The target is a DUF4325 domain-containing protein from Oceanospirillaceae.

Target sequence: MKTYKMQEIFGIVCGDGTKALTFLKDCVLPSLQEKNSTVFDFEGVRVLSSSFSNALFGNLIINEGKSALTQIRFVNTSSLVQSEIKSGITLGLSKHSMKWHSEAITA

Starting nanobody, numbered sequentially along the chain: QVKLEESGGGLVQAGGSLRLSCAASGSTFGLIIMGWFRQAPGKEREFVADIMTRSGITYYADSVKGRFTIYRDNYKNTVYLQMNSLKPEDTAVYYCNAYDLDRLLYYWGQGTQVTVSS

Backbone model:
Amino acid sequence: MKTYKMQEIFGIVCGDGTKALTFLKDCVLPSLQEKNSTVFDFEGVRVLSSSFSNALFGNLIINEGKSALTQIRFVNTSSLVQSEIKSGITLGLSKHSMKWHSEAITA
Amino acid sequence: QVKLEESGGGLVQAGGSLRLSCAASGSTFGLIIMGWFRQAPGKEREFVADIMTRSGITYYADSVKGRFTIYRDNYKNTVYLQMNSLKPEDTAVYYCNAYDLDRLLYYWGQGTQVTVSS
Repeated sequence: MKTYKMQEIFGIVCGDGTKALTFLKDCVLPSLQEKNSTVFDFEGVRVLSSSFSNALFGNLIINEGKSALTQIRFVNTSSLVQSEIKSGITLGLSKHSMKWHSEAITA
Repeated sequence: QVKLEESGGGLVQAGGSLRLSCAASGSTFGLIIMGWFRQAPGKEREFVADIMTRSGITYYADSVKGRFTIYRDNYKNTVYLQMNSLKPEDTAVYYCNAYDLDRLLYYWGQGTQVTVSS
């Protein structure tokens, strides 16, 4: 199990989508591809921007498919942070459906 | 807040059929994916099939394509897995699951045993 303390990594405001993409590629995707459970801990994060959430969570689903949702959890999220996570997940699921209608995600 | 209850498992001969049911109860509004995973003894849990509840789009593992069909009754918050042409390799505990977008997590049922004999 791998836990990312998002405030420690990105600060009180998670707003930089470029940093989110780098984090996804360097840390999150390798861990998920080795079938590690992943926790995103948002304790202390006050703002999560749409660009950050789309870049991290939208692309997570696009790259790994919706089955990745069985490996990830979100904790210590405010209602505002939850709303942005939901938006990013929704975007990823929408693009996943359009690209891979005929393909089941490998377990 | 969400509870998933599986039913329909049992013993069946190879080539036979079973239909699994999974009824969701509680606060089901946020459930956007419902589906099935299975786990054989000594193996990792593997994806079988799921359905996107809003669009109705379905996905299947390669090992079950053409033999299994997933469908949903929106009015009863129930998902079904019709399993045809069963093989001994399909023997496993079948777990219903559902992704709750409002809570950002999967809910899991307790599982139902499916045993396919030669």

Every structure and binding effect described here is computed, and none is measured.

## Variant 1: R103A

Arg103, in the binder's CDR3, has no steady contact with the target. Swapping it for alanine is favored by the calculation, and this variant becomes the baseline. Ala103 makes no lasting contact either, and binder framework residues Phe37 and Trp108 leave target Thr70, so the contacts do not explain the gain.

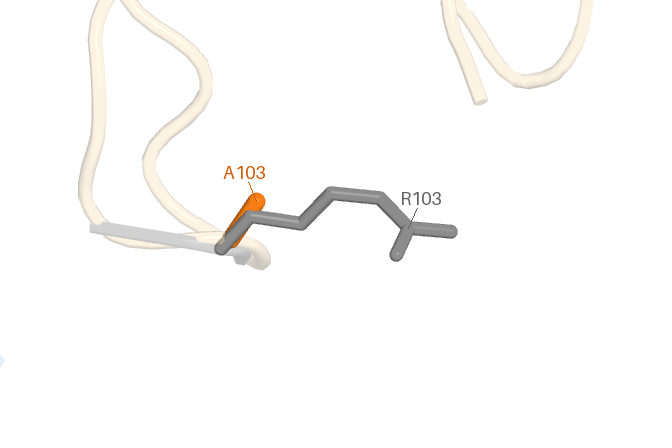
R103A, with no target residue near enough to draw; close-ups show old side chains in gray, new ones in orange and target residues in blue. Dashes in these pictures mark polar contacts in a single prediction; the discussion ignores those that don't recur across predictions.

## Variant 2: Y59S and Y106R

In the binder's CDR2, Tyr59 lies against target Lys66 and Trp100 and hydrogen-bonds to Ser97. Tyr106, in CDR3, covers target Leu69 and Thr70. With both replaced, the nanobody is predicted to bind more weakly.

Ser59 only hydrogen-bonds to Lys66. Arg106 stays against Thr70 and bonds to its backbone but loses Leu69, while binder Phe37 returns to Thr70. The new polar contacts probably cannot repay the lost ring packing.

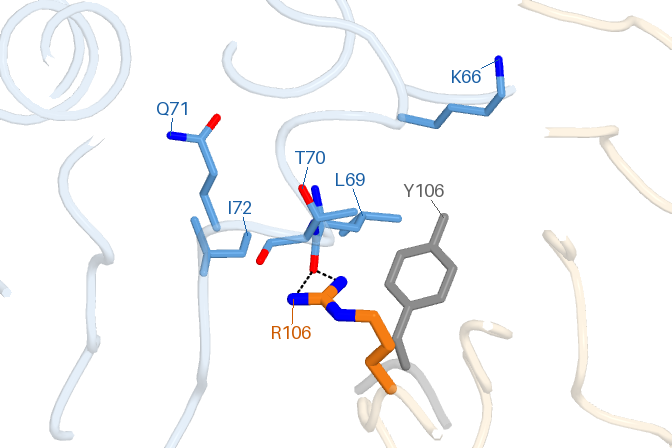
Y106R beside target Lys66, Leu69 and Thr70.

## Variant 3: T58I and L104V

The binder's Thr58, in CDR2, has no stable partner, whereas Leu104, in CDR3, nestles among target Phe74, Gln82 and Ile85. This variant underperforms badly in silico and yields no reliable binding pose. Valine may be too short to fill leucine's largely hydrophobic site, though the two swaps are not separated here.

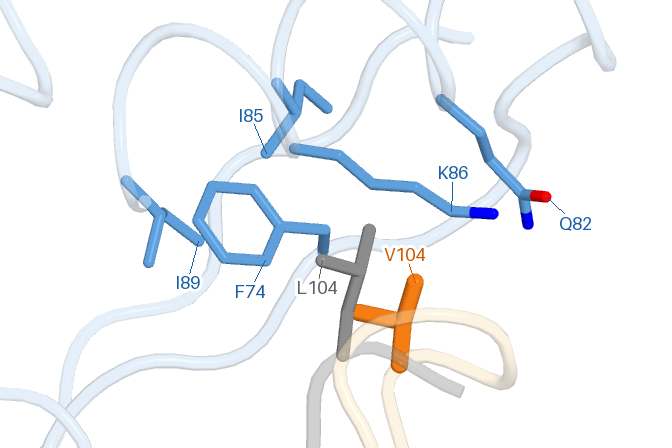
L104V laid onto the baseline pose, near target Phe74, Gln82 and Ile85.

## Variant 4: I32V and T58I

The same swap at the binder's unengaged Thr58 now accompanies one in CDR1, where Ile32 grazes target Leu93. The pair is predicted to be helpful, and both swaps join the baseline.

Val32 still grazes Leu93, Ile58 brushes target Ile105, and binder Glu44 gains a salt bridge to target Lys35. A little extra hydrophobic contact may help, but neither swap can claim the credit alone. Since Ile58 is tolerated here, L104V is the likelier culprit in variant 3.

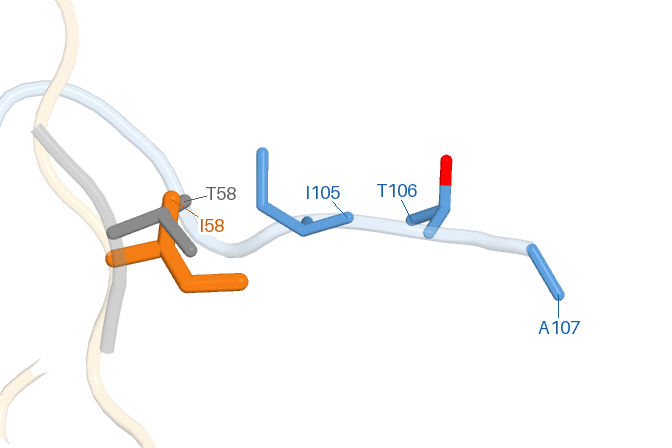
T58I beside target Ile105, Thr106 and Ala107.

## Variant 5: Y99L and L101Y

Both swaps fall in the binder's CDR3, where Tyr99 rests on target Leu69 and Leu101 on target Lys86 and Ile89. The calculation strongly disfavors the combination and finds no convincing pose. Moving the aromatic ring from one position to the other may leave a gap at the first and crowd the second.

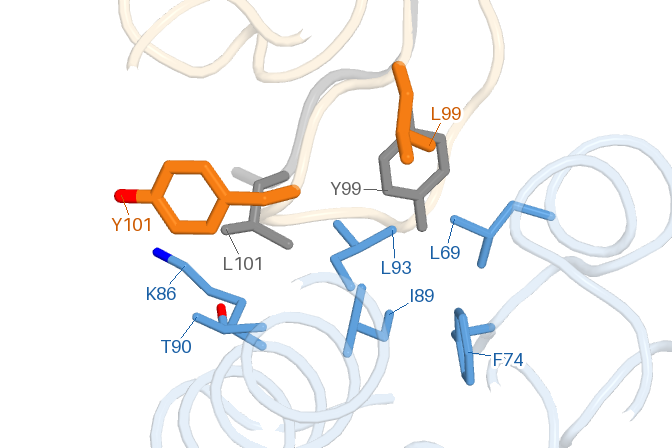
Y99L and L101Y laid onto the baseline pose, near target Leu69, Lys86 and Ile89.

## Variant 6: L101S

This swap puts a small polar residue in place of binder Leu101, which contacts target Lys86 and Ile89. Weaker binding is predicted. Ser101 still touches Lys86 but no longer reaches Ile89, although binder Phe37 picks up target Thr70. Because the swap stands alone, it suggests that leucine's hydrophobic contact with this helix is worth keeping.

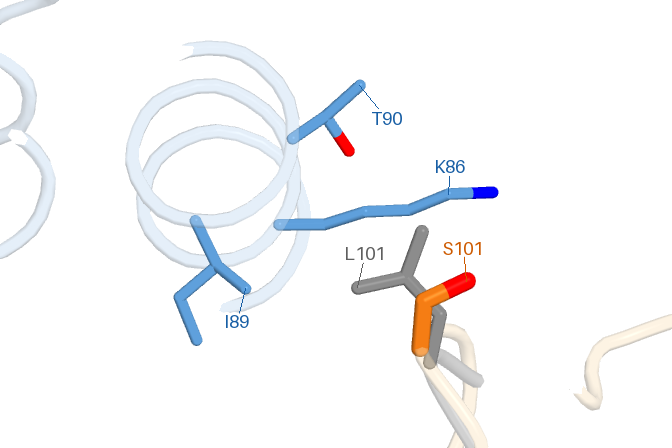
L101S beside target Lys86, Ile89 and Thr90.

## Variant 7: Y99G and Y106H

The binder's Tyr99 and Tyr106 both lean on target Leu69, and Tyr106 also meets Thr70. Replacing them is predicted to be very harmful, and the complex cannot be modelled with confidence. Glycine has no side chain and histidine is smaller and more polar than tyrosine, so Leu69 probably loses much of its cover.

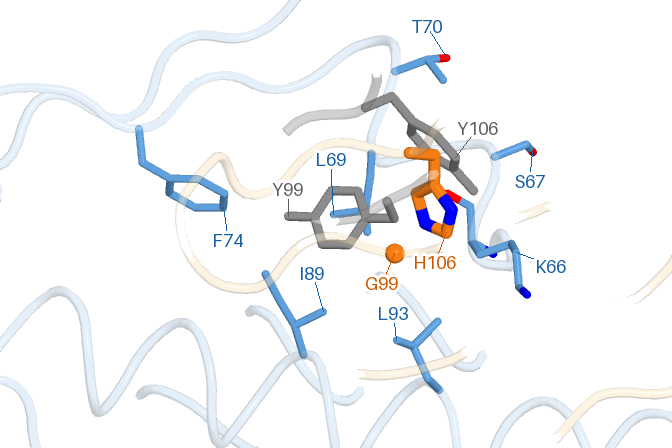
Y99G and Y106H with target residues including Leu69 and Thr70.

## Variant 8: L105S

Leu105, in the binder's CDR3, makes only glancing contact with target Arg73. With serine there, the nanobody is predicted to bind far more weakly. Ser105 has no steady partner, but losing so faint a contact hardly explains the drop. Leucine may instead help hold the loop in shape, positioning its neighbors Leu104 and Tyr106.

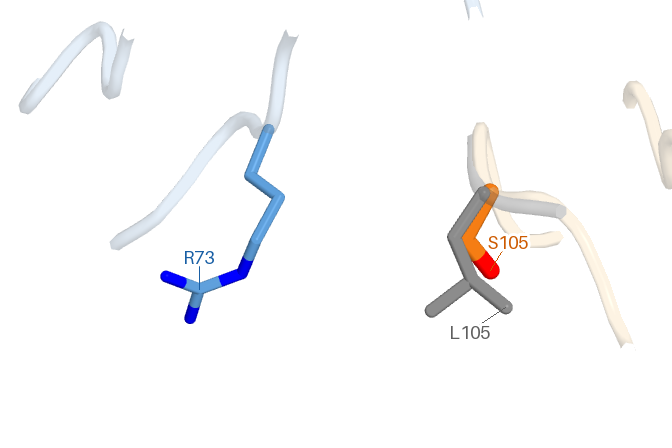
L105S beside target Arg73.

## Variant 9: L101P and L105Y

Here the binder exchanges Leu101, seated on target Lys86 and Ile89, and Leu105, at the fringe of target Arg73. The variant falls far below the baseline in silico, with no dependable pose. Proline restricts the backbone and tyrosine adds bulk, so either could distort CDR3.

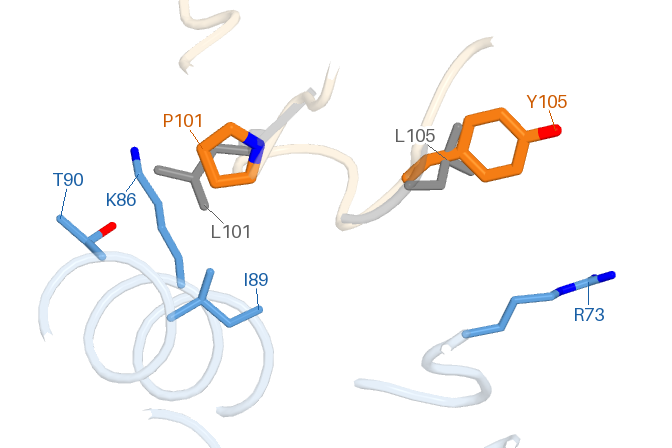
L101P and L105Y with target Arg73, Lys86, Ile89 and Thr90.

## Variant 10: D50P and L104F

Asp50, in the binder's CDR2, forms a salt bridge with target Lys66. Binder Leu104 sits among target Phe74, Gln82, Ile85 and Lys86. These swaps are heavily disfavored by the calculation, which settles on no trustworthy pose. Proline cannot pair with the lysine's charge, and phenylalanine may be too large for leucine's site. Either could be responsible.

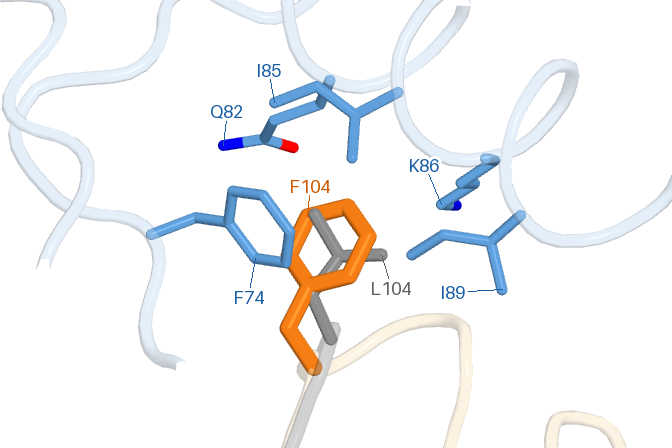
L104F with target Phe74, Gln82, Ile85 and Lys86.

## Variant 11: Y99M and L101F

Methionine replaces binder Tyr99, a partner of target Leu69, and phenylalanine replaces binder Leu101, a partner of target Lys86 and Ile89. Predicted binding is much weaker, and the pose is uncertain. Both new residues are hydrophobic, which suggests that shape matters as well as greasiness at one or both positions.

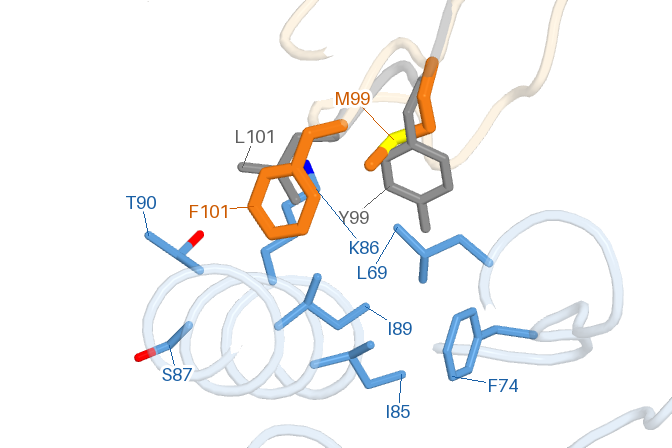
Y99M and L101F with target residues including Leu69, Lys86 and Ile89.

## Variant 12: Y59K and L101Y

In the current baseline, binder Tyr59 lies against target Lys66, His96 and Trp100, while binder Leu101 touches target Lys86 and Ile89. The double swap underperforms by a wide margin in silico.

Lys59 keeps only Trp100 and may be repelled by Lys66. Tyr101 stays against Lys86 and hydrogen-bonds to its backbone and to target Thr90, but gives up Ile89. As in variant 2, added hydrogen bonds seem a poor trade for lost packing.

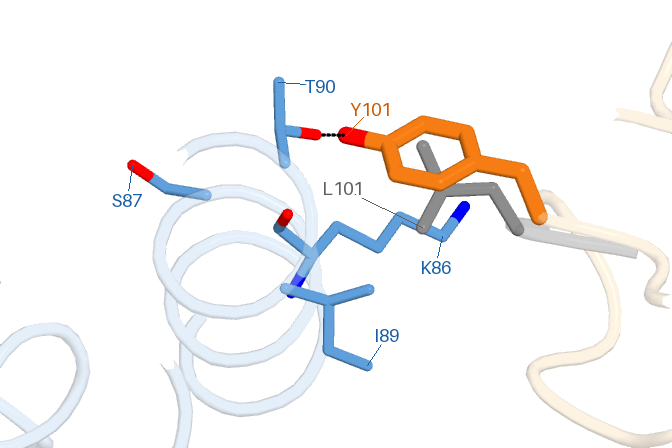
L101Y beside target Lys86, Ile89 and Thr90.

## Variant 13: D50S and Y99L

The binder's Asp50 pairs with the charge of target Lys66, and its Tyr99 contacts target Leu69. Changing both is predicted to do severe harm, and no credible pose emerges. Serine cannot form the salt bridge, and leucine lacks tyrosine's broad ring. Y99L also appears in variant 5, but its effect is never seen alone.

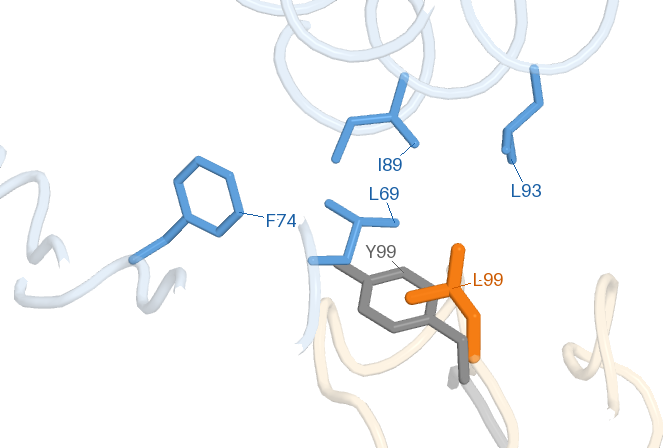
Y99L with target Leu69, Phe74, Ile89 and Leu93.

## Variant 14: Y106L

Binder Tyr106 spans target Leu69 and Thr70, and this time it alone changes. The calculation sharply disfavors leucine. Leu106 retains Thr70 but loses Leu69, suggesting that the ring's reach matters. Arg106 also loses Leu69 in variant 2, with a milder penalty against an earlier baseline, perhaps because its backbone hydrogen bond partly compensates.

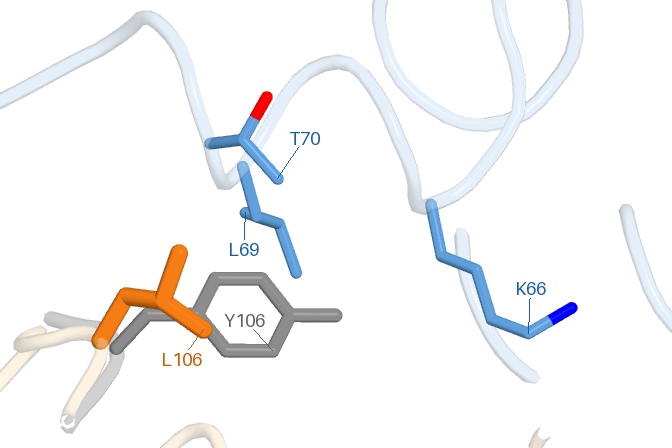
Y106L beside target Lys66, Leu69 and Thr70.

## Variant 15: D102S and L105T

In the binder's CDR3, Asp102 makes a salt bridge with target Lys86, and Leu105 skims target Arg73. This variant is predicted to bind much more weakly. A backbone hydrogen bond between Ser102 and Lys86 replaces the salt bridge, and Thr105 has no lasting contact. The lost charge pair may matter, but variant 8 suggests that removing Leu105 could be enough.

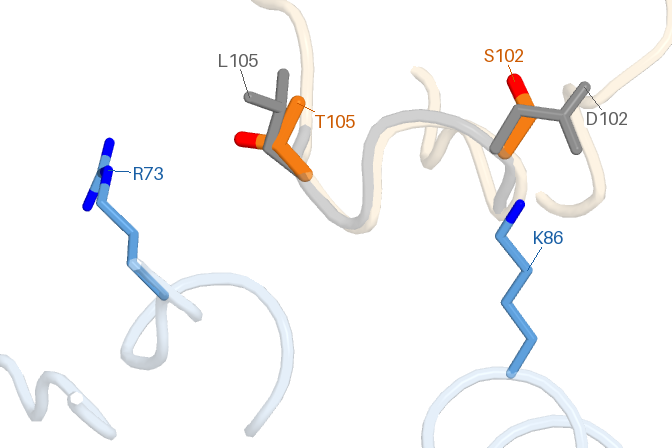
D102S and L105T beside target Arg73 and Lys86.

## Variant 16: D50E and I58Y

Both binder residues grow: Asp50, the salt-bridge partner of target Lys66, and Ile58, which lightly touches target Ile105. In silico, the variant underperforms severely.

Glu50 keeps the salt bridge and also presses against Lys66, while Tyr58 spreads over target Ile105, Thr106 and Ala107. These richer contacts do not explain the loss, though the larger side chains might strain the fit.

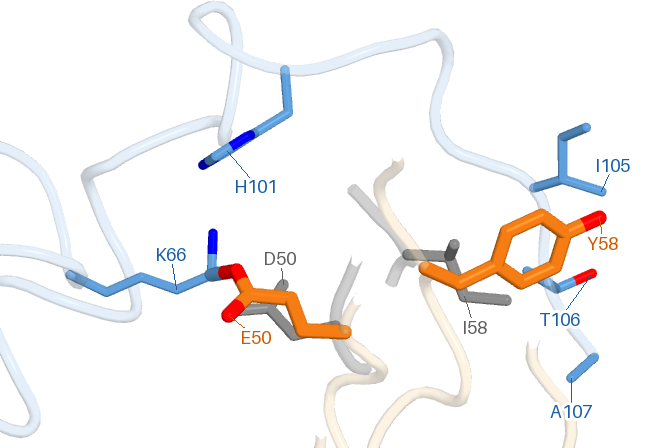
D50E and I58Y with target Lys66, Ile105, Thr106 and Ala107.

## Variant 17: D50N and Y106F

Asparagine removes the charge from binder Asp50, which pairs with target Lys66. Phenylalanine removes the hydroxyl from binder Tyr106, which covers target Leu69 and Thr70. Together they are predicted to be highly harmful.

Phe106 preserves the ring's contacts, whereas Asn50 offers Lys66 only a hydrogen bond. The missing salt bridge is the more visible suspect, but a role for the hydroxyl cannot be excluded.

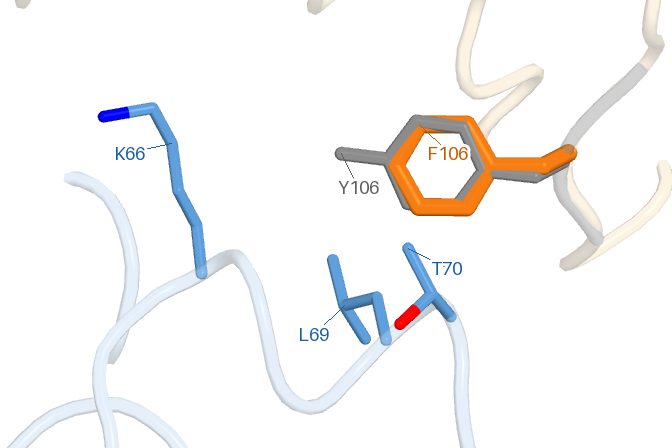
Y106F beside target Lys66, Leu69 and Thr70.

## Variant 18: G30S and M52L

Gly30, in the binder's CDR1, has no steady target contact, and Met52, in CDR2, lies against target Lys66 and Leu93. The nanobody with both swaps is predicted to bind more tightly, so both are kept.

Ser30 remains unengaged, and Leu52 touches only Lys66. Elsewhere, binder Ile33 picks up Leu93, binder Tyr59 hydrogen-bonds to target His96, and binder Tyr99 reaches target Ile89. The interface may settle more snugly, although the contribution of each swap is unknown.

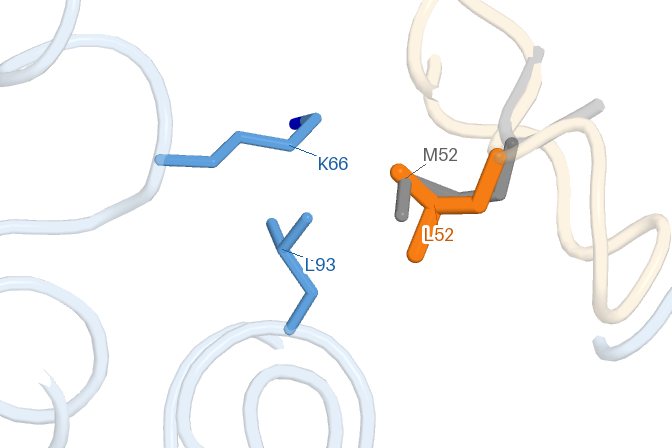
M52L beside target Lys66 and Leu93.

## What the predictions favor

The best design is variant 18, which carries G30S, I32V, M52L, T58I and R103A. It far outperforms the starting nanobody in silico, and its interface is modelled with confidence.

Final sequence: QVKLEESGGGLVQAGGSLRLSCAASGSTFSLVIMGWFRQAPGKEREFVADILTRSGIIYYADSVKGRFTIYRDNYKNTVYLQMNSLKPEDTAVYYCNAYDLDALLYYWGQGTQVTVSS

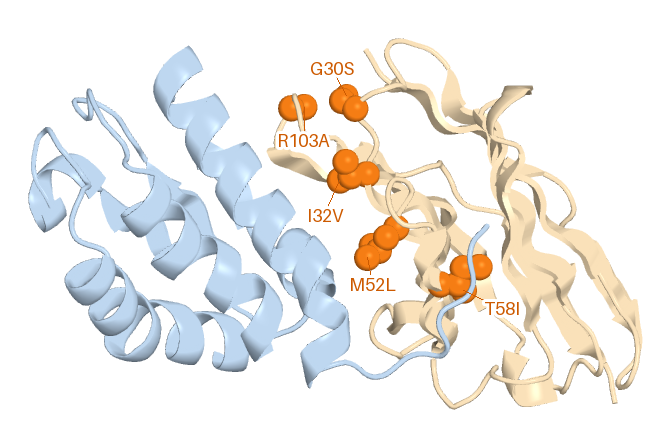
The final complex, with the target in pale blue, the binder in pale orange and side chains that differ from the start as orange spheres.

The predictions favor a binder that pairs acidic residues with the target's helical lysines and fits the hydrophobic surface around them. Binder Asp50 meets target Lys66, and Asp102 meets target Lys86. Binder Ile33, Leu52 and Tyr59 also surround Lys66, with Tyr59 extending to target His96 and Trp100. Further out, binder Glu44 pairs with target Lys35, and hydrophobic Ile58 rests on target Ile105.

In CDR3, the calculation prefers aromatic rings at binder positions 99 and 106, over target Leu69, Thr70 and Ile89. It prefers leucines at 101, against target Lys86 and Ile89, and at 104, against target Phe74 and Ile85. Leu105 is worth retaining despite its minimal contact. The evidence is most direct for positions 101, 105 and 106, where single swaps are tested.

The predictions argue against neutralizing the aspartates, resizing the CDR3 leucines or trading ring packing for hydrogen bonds. The favored variants leave these residues alone and make modest changes around them.